User: How does a binder grip a surface where greasy side chains lie among lysines and acids, so that covering one kind risks cutting the other off from water? My target is a copper-binding protein from Methylococcales, and my binder is a nanobody.

Target: MYKMMTVAFMALLAMGTAQATEHHSGHGGGAMGGGGGGGACMKPKLAKFFPENMATAAPESEISFVVININHPDQIEVTIKGIEVEAQAEFKDPFYLVKAKLPASLRNTVARINVKVNAKSPHCENTAGWLVKISE

Starting nanobody: EVQLVESGGGLVQAGGSLRLSCAASGFTVGDDFMGWYRQAPGKQRVVVASITDIDFTQYANSVKGRFTISRDNAKNTVYLQMNSLKPEDTAVYYCARFVYIRGTFSRSWGQGTQVTVSS

Structure prediction before any mutation:
Amino acid sequence: MYKMMTVAFMALLAMGTAQATEHHSGHGGGAMGGGGGGGACMKPKLAKFFPENMATAAPESEISFVVININHPDQIEVTIKGIEVEAQAEFKDPFYLVKAKLPASLRNTVARINVKVNAKSPHCENTAGWLVKISE
Amino acid sequence: EVQLVESGGGLVQAGGSLRLSCAASGFTVGDDFMGWYRQAPGKQRVVVASITDIDFTQYANSVKGRFTISRDNAKNTVYLQMNSLKPEDTAVYYCARFVYIRGTFSRSWGQGTQVTVSS
């Protein structure tokens, strides 16, 4: 299976692809390529969360993040303190830049931003979350 | 000042190999997402490979299994190993730094290096 086993190179790394045993403390050598035949998948990666965790944000201000390894932006769901919000995804090849607005109802509170990337198979899904402090 | 300087391009016969280098200055390549793009004559510049700050890599379908992106943080350099080259791989290859600041995403480019694959 040509899955670039994009397990991170976290120590002394030298990798090709094969089923090499030199993957170790987690994350040998590289990402898997994208054929969907029969259930192989690359999990989406979420990164570059803005504002940073526990940062202060104004009410109704914008949050953003980057999504990697998705085929359709419709896979992305964003909730903020339990409230579903509309997310705008723009393809910034090879990544999606995703933006959403903090709900007007959230003020003087700490809100958890939750992102779910849906997939047909649960092992191909991913989630991430972070906190923002919403000012008056 | 941020600079990206590509090298290692040239003329090669189909089936051959080249290794491109991107020497960076003004920032640390290990802290950013980096990539290789290519632009064939009359076509748009398109991504070939990318690598994140945690070594997560992506490849265009047309180069999977033939090209490998990597970096050497000690030399502040990103590489593209290109094997089994085809005439369709002929293009100017550009190193890119992905700049993400305050919700704004942009790219910084090098000058490019020509790769020509003869049939």

Expert: It has to cover the nonpolar patches while leaving charged groups solvated or paired. All structures and outcomes here come from computation, not measurement. Numbering is sequential along each chain, without an antibody scheme, and each round is compared with the reference, the best design so far.

User: What happens to binding with phenylalanine 33 to isoleucine, phenylalanine 56 to histidine and glycine 103 to tyrosine together? Phe33 in CDR1 touches target Lys48, Ile68 and Phe95; Phe56 in CDR2 meets target Met42, Ile68 and Asn69; Gly103 in CDR3 only grazes the surface.

Expert: Predicted binding deteriorates, so the start remains the reference. No reliable bound structure emerges, and no single mutation can be blamed.

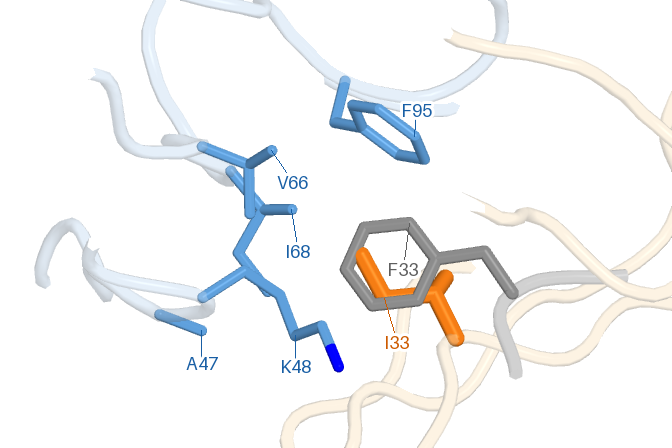
Phenylalanine 33 to isoleucine, with the old side chain gray, the new one orange, and target residues including Lys48, Ile68 and Phe95 blue. In every panel, a dashed line is a polar contact in that particular model; a bond that most other predictions lack is treated as absent in the text.

User: Does arginine 107 to alanine weaken or strengthen the grip? This CDR3 arginine hydrogen-bonds to the backbone of target Asp93.

Expert: It weakens the predicted grip and is dropped. The variant cannot be placed with confidence, plausibly because a methyl group cannot supply that bond.

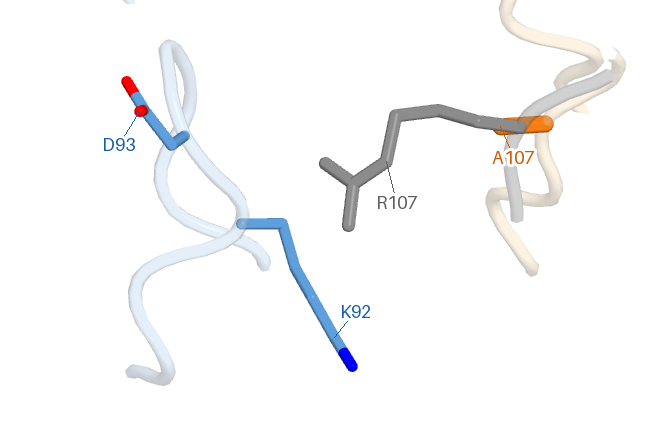
Arginine 107 to alanine, overlaid on the earlier pose beside target Lys92 and Asp93.

User: What is the net effect of glycine 103 to threonine? The glycine brushes target Phe50, Ser64, Leu97 and Lys99.

Expert: A net gain in predicted binding, making this the reference. The binder shifts, and Thr103 settles against target Phe50, Glu62, Ser64 and Lys99, with a hydrogen bond to Glu62 and a backbone hydrogen bond to Lys99. A small side chain offering both methyl and hydroxyl groups seems to suit this mixed patch.

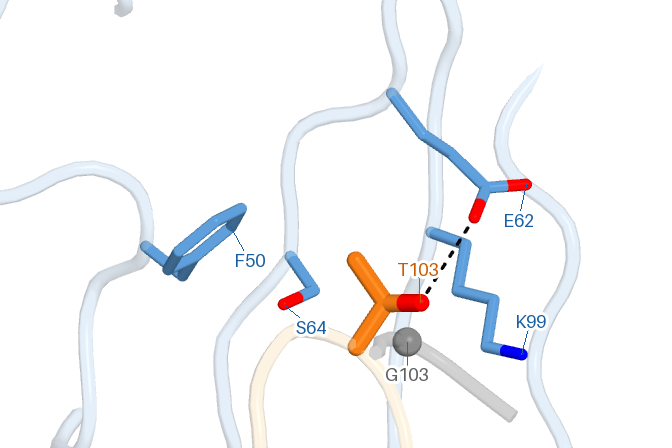
Glycine 103 to threonine among target Phe50, Glu62, Ser64 and Lys99.

User: Does phenylalanine 56 to lysine strengthen or weaken the complex? The ring now rests against target Met42, Lys45, Ile68 and Asn69.

Expert: It weakens the modelled complex, and Phe56 stays. The new contacts are uncertain, but lysine probably sacrifices nonpolar packing while bringing positive charge near target Lys45.

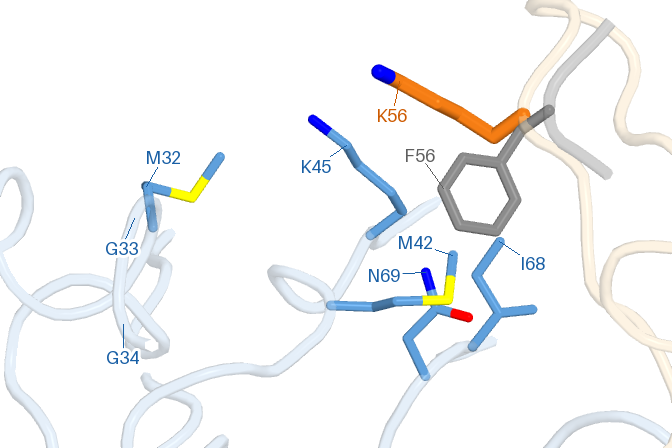
Phenylalanine 56 to lysine near target Met42, Lys45, Ile68 and Asn69.

User: Where does phenylalanine 98 to arginine stand against the reference? This CDR3 ring lies against target Pro94 and Phe95.

Expert: Far behind in predicted binding, with no dependable pose. A long, positive side chain may be ill suited to this nonpolar spot on a lysine-rich face.

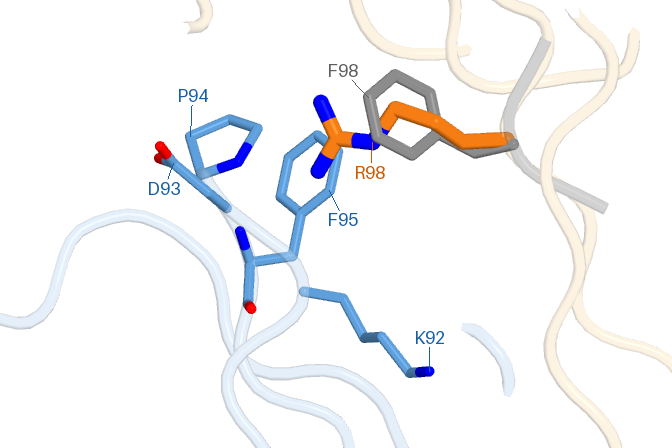
Phenylalanine 98 to arginine, overlaid on the earlier pose by target Lys92, Asp93, Pro94 and Phe95.

User: Is phenylalanine 33 to leucine worth synthesizing for tighter binding? The ring contacts target Lys48, Val66, Ile68 and Phe95.

Expert: No, it is predicted to bind worse, and its placement is unresolved. Leucine keeps the greasiness but probably lacks the broad, flat surface needed to span those residues.

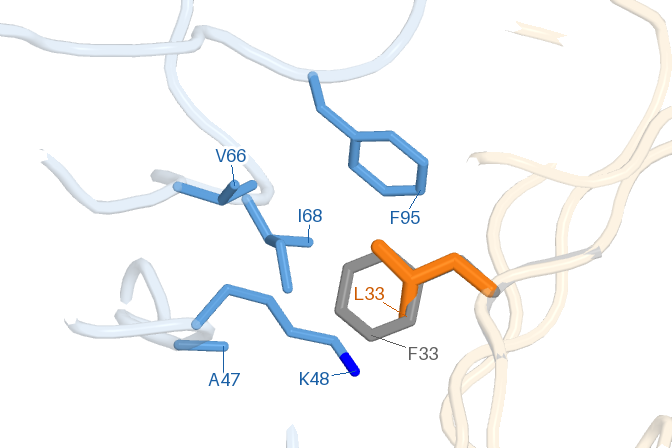
Phenylalanine 33 to leucine, overlaid on the earlier pose by target Lys48, Val66, Ile68 and Phe95.

User: What happens with tyrosine 100 to phenylalanine? This CDR3 tyrosine leans on target Lys48 and hydrogen-bonds to its backbone and to target Ser64.

Expert: Predicted binding improves, and the mutation is kept. In a shifted pose, Phe100 lies against target Lys48 and Val66. The hydrogen bonds disappear, as does a salt bridge from binder Asp53 to target Lys48. Perhaps the hydroxyl's bonds do not repay the cost of removing it from water.

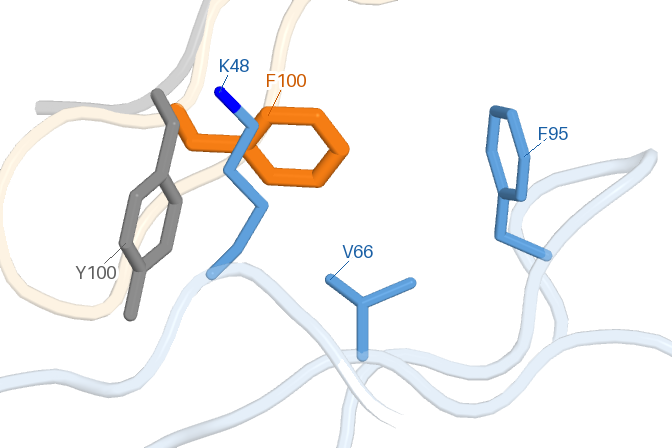
Tyrosine 100 to phenylalanine by target Lys48, Val66 and Phe95, with the old binder overlaid on the new pose.

User: Does threonine 57 to leucine loosen or tighten the grip? This CDR2 residue has no lasting target contact.

Expert: Neither; the predicted grip is essentially unchanged, so the reference stands. Leu57 makes no stable contact either, which may explain the tie, although the pose moves and binder Asp53 regains its salt bridge.

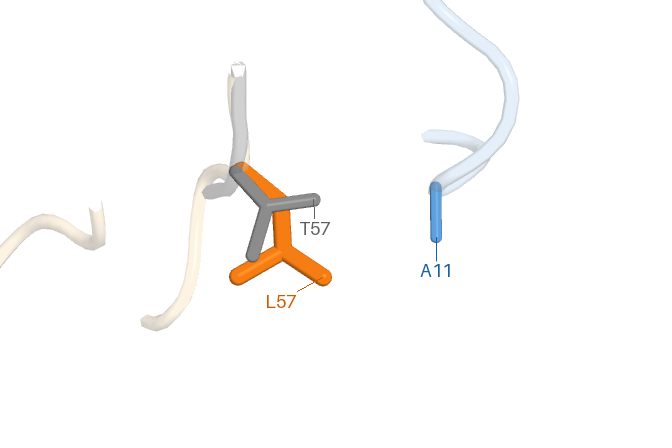
Threonine 57 to leucine with target Ala11, the old binder overlaid on the new pose.

User: What is the net effect of serine 50 to aspartate? This CDR2 serine skims target Pro94 and Phe95.

Expert: A net loss in predicted binding, so serine stays. The binder moves, Asp50 presses against both residues, and binder Gln58 gains a hydrogen bond to the backbone of target Asn69. Burying a carboxylate against nonpolar rings probably costs more than these contacts return.

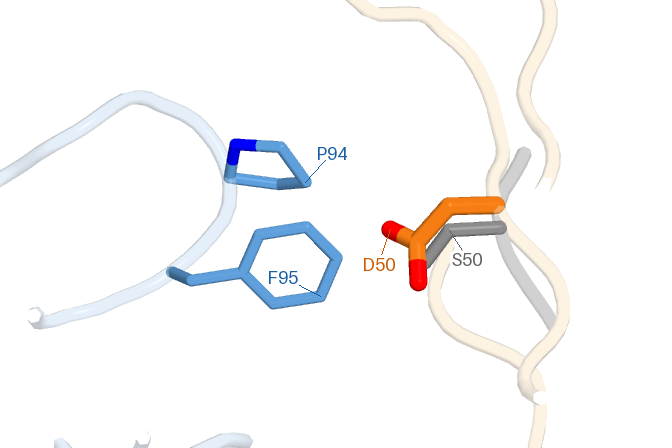
Serine 50 to aspartate beside target Pro94 and Phe95.

User: Does phenylalanine 98 to aspartate strengthen or weaken the complex? The ring still covers target Pro94 and Phe95.

Expert: It strengthens the modelled complex and becomes the reference. Asp98 keeps contact with target Phe95, and the pose adjusts, restoring the bridge between binder Asp53 and target Lys48. Given the arginine result, negative charge here may complement the target's lysines, though Asp98 forms no salt bridge itself.

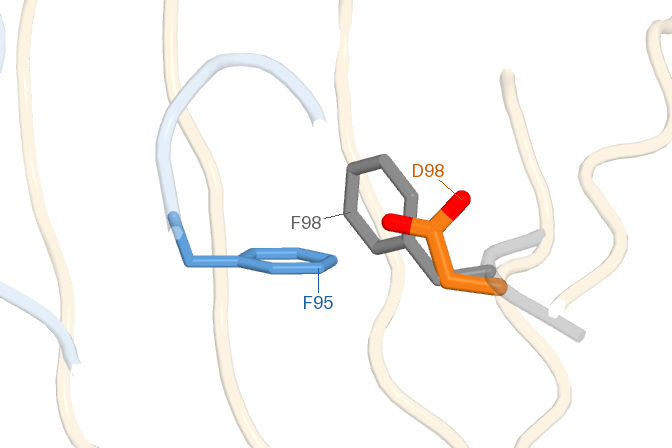
Phenylalanine 98 to aspartate by target Phe95, with the old binder overlaid on the new pose.

User: Where does threonine 57 to leucine stand against this new reference? Thr57 still lacks a steady target partner.

Expert: Level in predicted binding, so it is not adopted. The pose shifts, but leucine again finds nothing to hold.

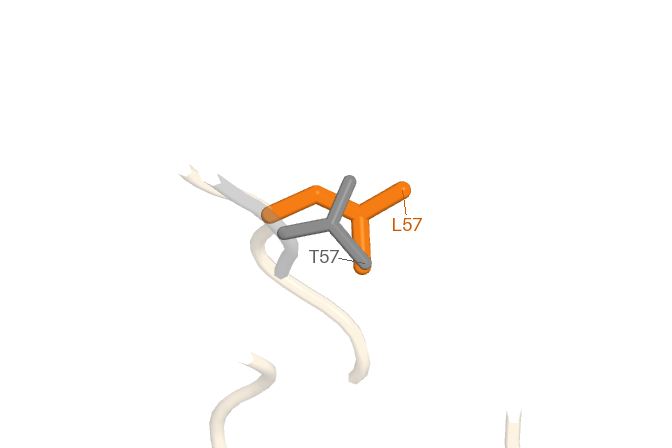
Threonine 57 to leucine, with no target residue close enough to draw.

User: Is arginine 107 to alanine worth synthesizing in this background? The arginine still bonds to the backbone of target Asp93.

Expert: No, it is expected to bind far worse, and no trustworthy pose emerges. The gains elsewhere apparently cannot replace this anchor.

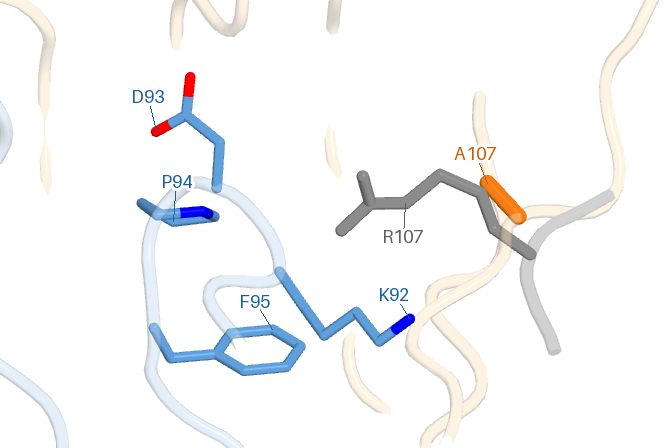
Arginine 107 to alanine, overlaid on the earlier pose by target Lys92, Asp93, Pro94 and Phe95.

User: What happens with phenylalanine 100 to isoleucine? The ring now touches target Lys48, Val66, Phe95 and Leu97.

Expert: Predicted binding deteriorates, so Phe100 stays. The binder repositions, and Ile100 keeps those partners except Leu97. A shorter, branched side chain likely fills this space less well than a ring.

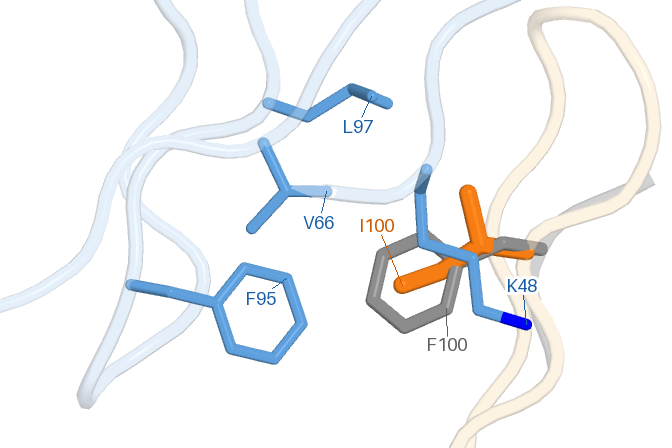
Phenylalanine 100 to isoleucine among target Lys48, Val66, Phe95 and Leu97.

User: Does aspartate 53 to glutamine weaken or strengthen the grip? This is the CDR2 residue bridging to target Lys48.

Expert: Neither; computed binding is about the same, and the reference keeps Asp53. Gln53 only brushes the lysine, suggesting that the salt bridge adds little, perhaps because water competes for both charges.

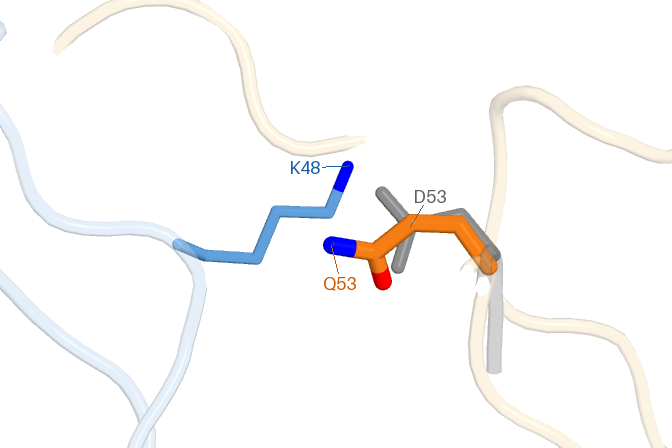
Aspartate 53 to glutamine beside target Lys48.

User: What is the net effect of combining aspartate 32 to tyrosine, threonine 57 to leucine and arginine 102 to glycine? Asp32 in CDR1 and Thr57 have no persistent target contacts, while Arg102 in CDR3 rests on target Phe50 and makes a backbone hydrogen bond to target Ser64.

Expert: A net gain in predicted binding, and all three are carried forward. Tyr32 and Leu57 make no steady contact, and Gly102 only grazes target Phe50 and Ser64. As the pose shifts, binder framework residue Val47 gains a backbone hydrogen bond to target Asp93. Glycine might let the loop relax, but the credit cannot be assigned to any one mutation.

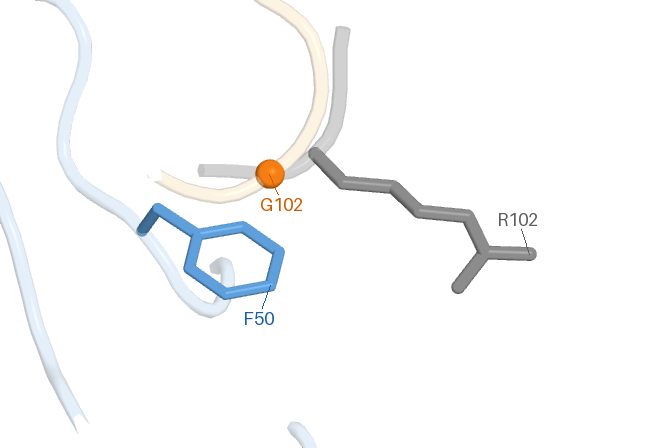
Arginine 102 to glycine by target Phe50, with the old binder overlaid on the new pose.

User: Does glycine 102 to isoleucine strengthen or weaken the complex, given glycine's light touch on target Phe50 and Ser64?

Expert: It greatly weakens the modelled complex, so glycine stays. In the altered pose, binder Ile102, Phe33 and Phe56 gain packing against target Phe50, Ile68 and Asn69, respectively. These contacts do not explain the loss; branching close to the backbone may strain the loop.

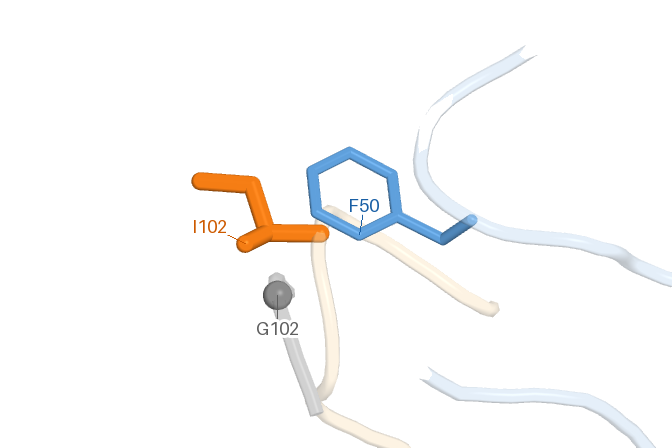
Glycine 102 to isoleucine beside target Phe50.

User: Where does aspartate 98 to leucine stand against the reference? The aspartate sits against target Phe95.

Expert: Behind it in predicted binding. The binder shifts, Leu98 scarcely reaches target Phe95, and binder Phe33 loses its contact with that ring. This fits a preference for a small acid over a hydrophobic side chain, possibly through how it seats its neighbours.

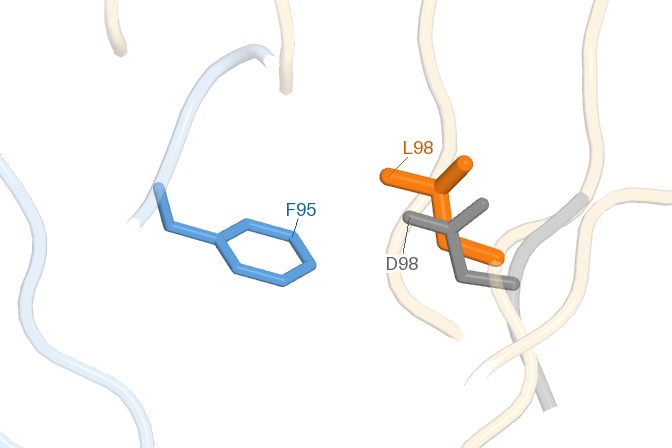
Aspartate 98 to leucine by target Phe95, with the old binder overlaid on the new pose.

User: Which design comes out best overall?

Expert: The one carrying aspartate 32 to tyrosine, threonine 57 to leucine, phenylalanine 98 to aspartate, tyrosine 100 to phenylalanine, arginine 102 to glycine and glycine 103 to threonine. It is predicted to bind far better than the start, with a confidently modelled interface.

Final nanobody: EVQLVESGGGLVQAGGSLRLSCAASGFTVGDYFMGWYRQAPGKQRVVVASITDIDFLQYANSVKGRFTISRDNAKNTVYLQMNSLKPEDTAVYYCARDVFIGTTFSRSWGQGTQVTVSS

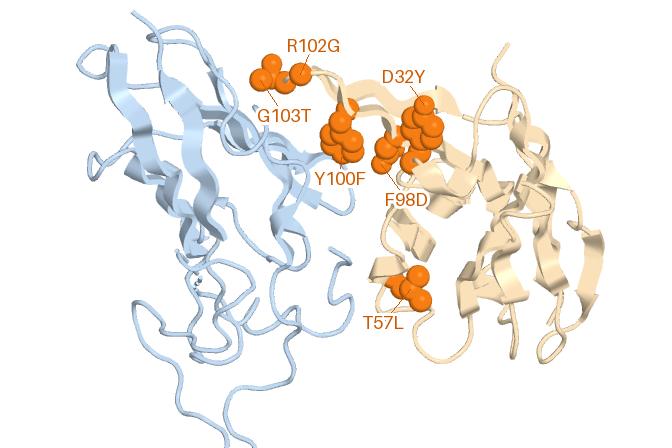
The final complex, with the target pale blue, the binder pale orange and side chains that differ from the start as orange spheres.

User: What does this target want from a binder?

Expert: The predictions favor phenylalanine at binder positions 33, 56 and 100, covering target Val66, Ile68, Phe95 and the neighbouring Lys45 and Lys48. They also favor well-placed polar groups: Arg107 bonding to the backbone of target Asp93, Thr103 engaging target Glu62 and Lys99, and a small acid at 98. Binder Tyr37, Val47, Gln58 and Phe105 complete the interface, but no round tests them. Glycine works at 102, though its gain appears only alongside other mutations, while 53 and 57 tolerate the changes tried.

The predictions disfavor aliphatic replacements for the rings at 33 and 100, positive charge at 56 or 98, leucine at 98, aspartate at 50, isoleucine at 102 and alanine at 107. Extra contacts alone are a poor guide here, because a side chain can touch more of the target and still lower predicted binding.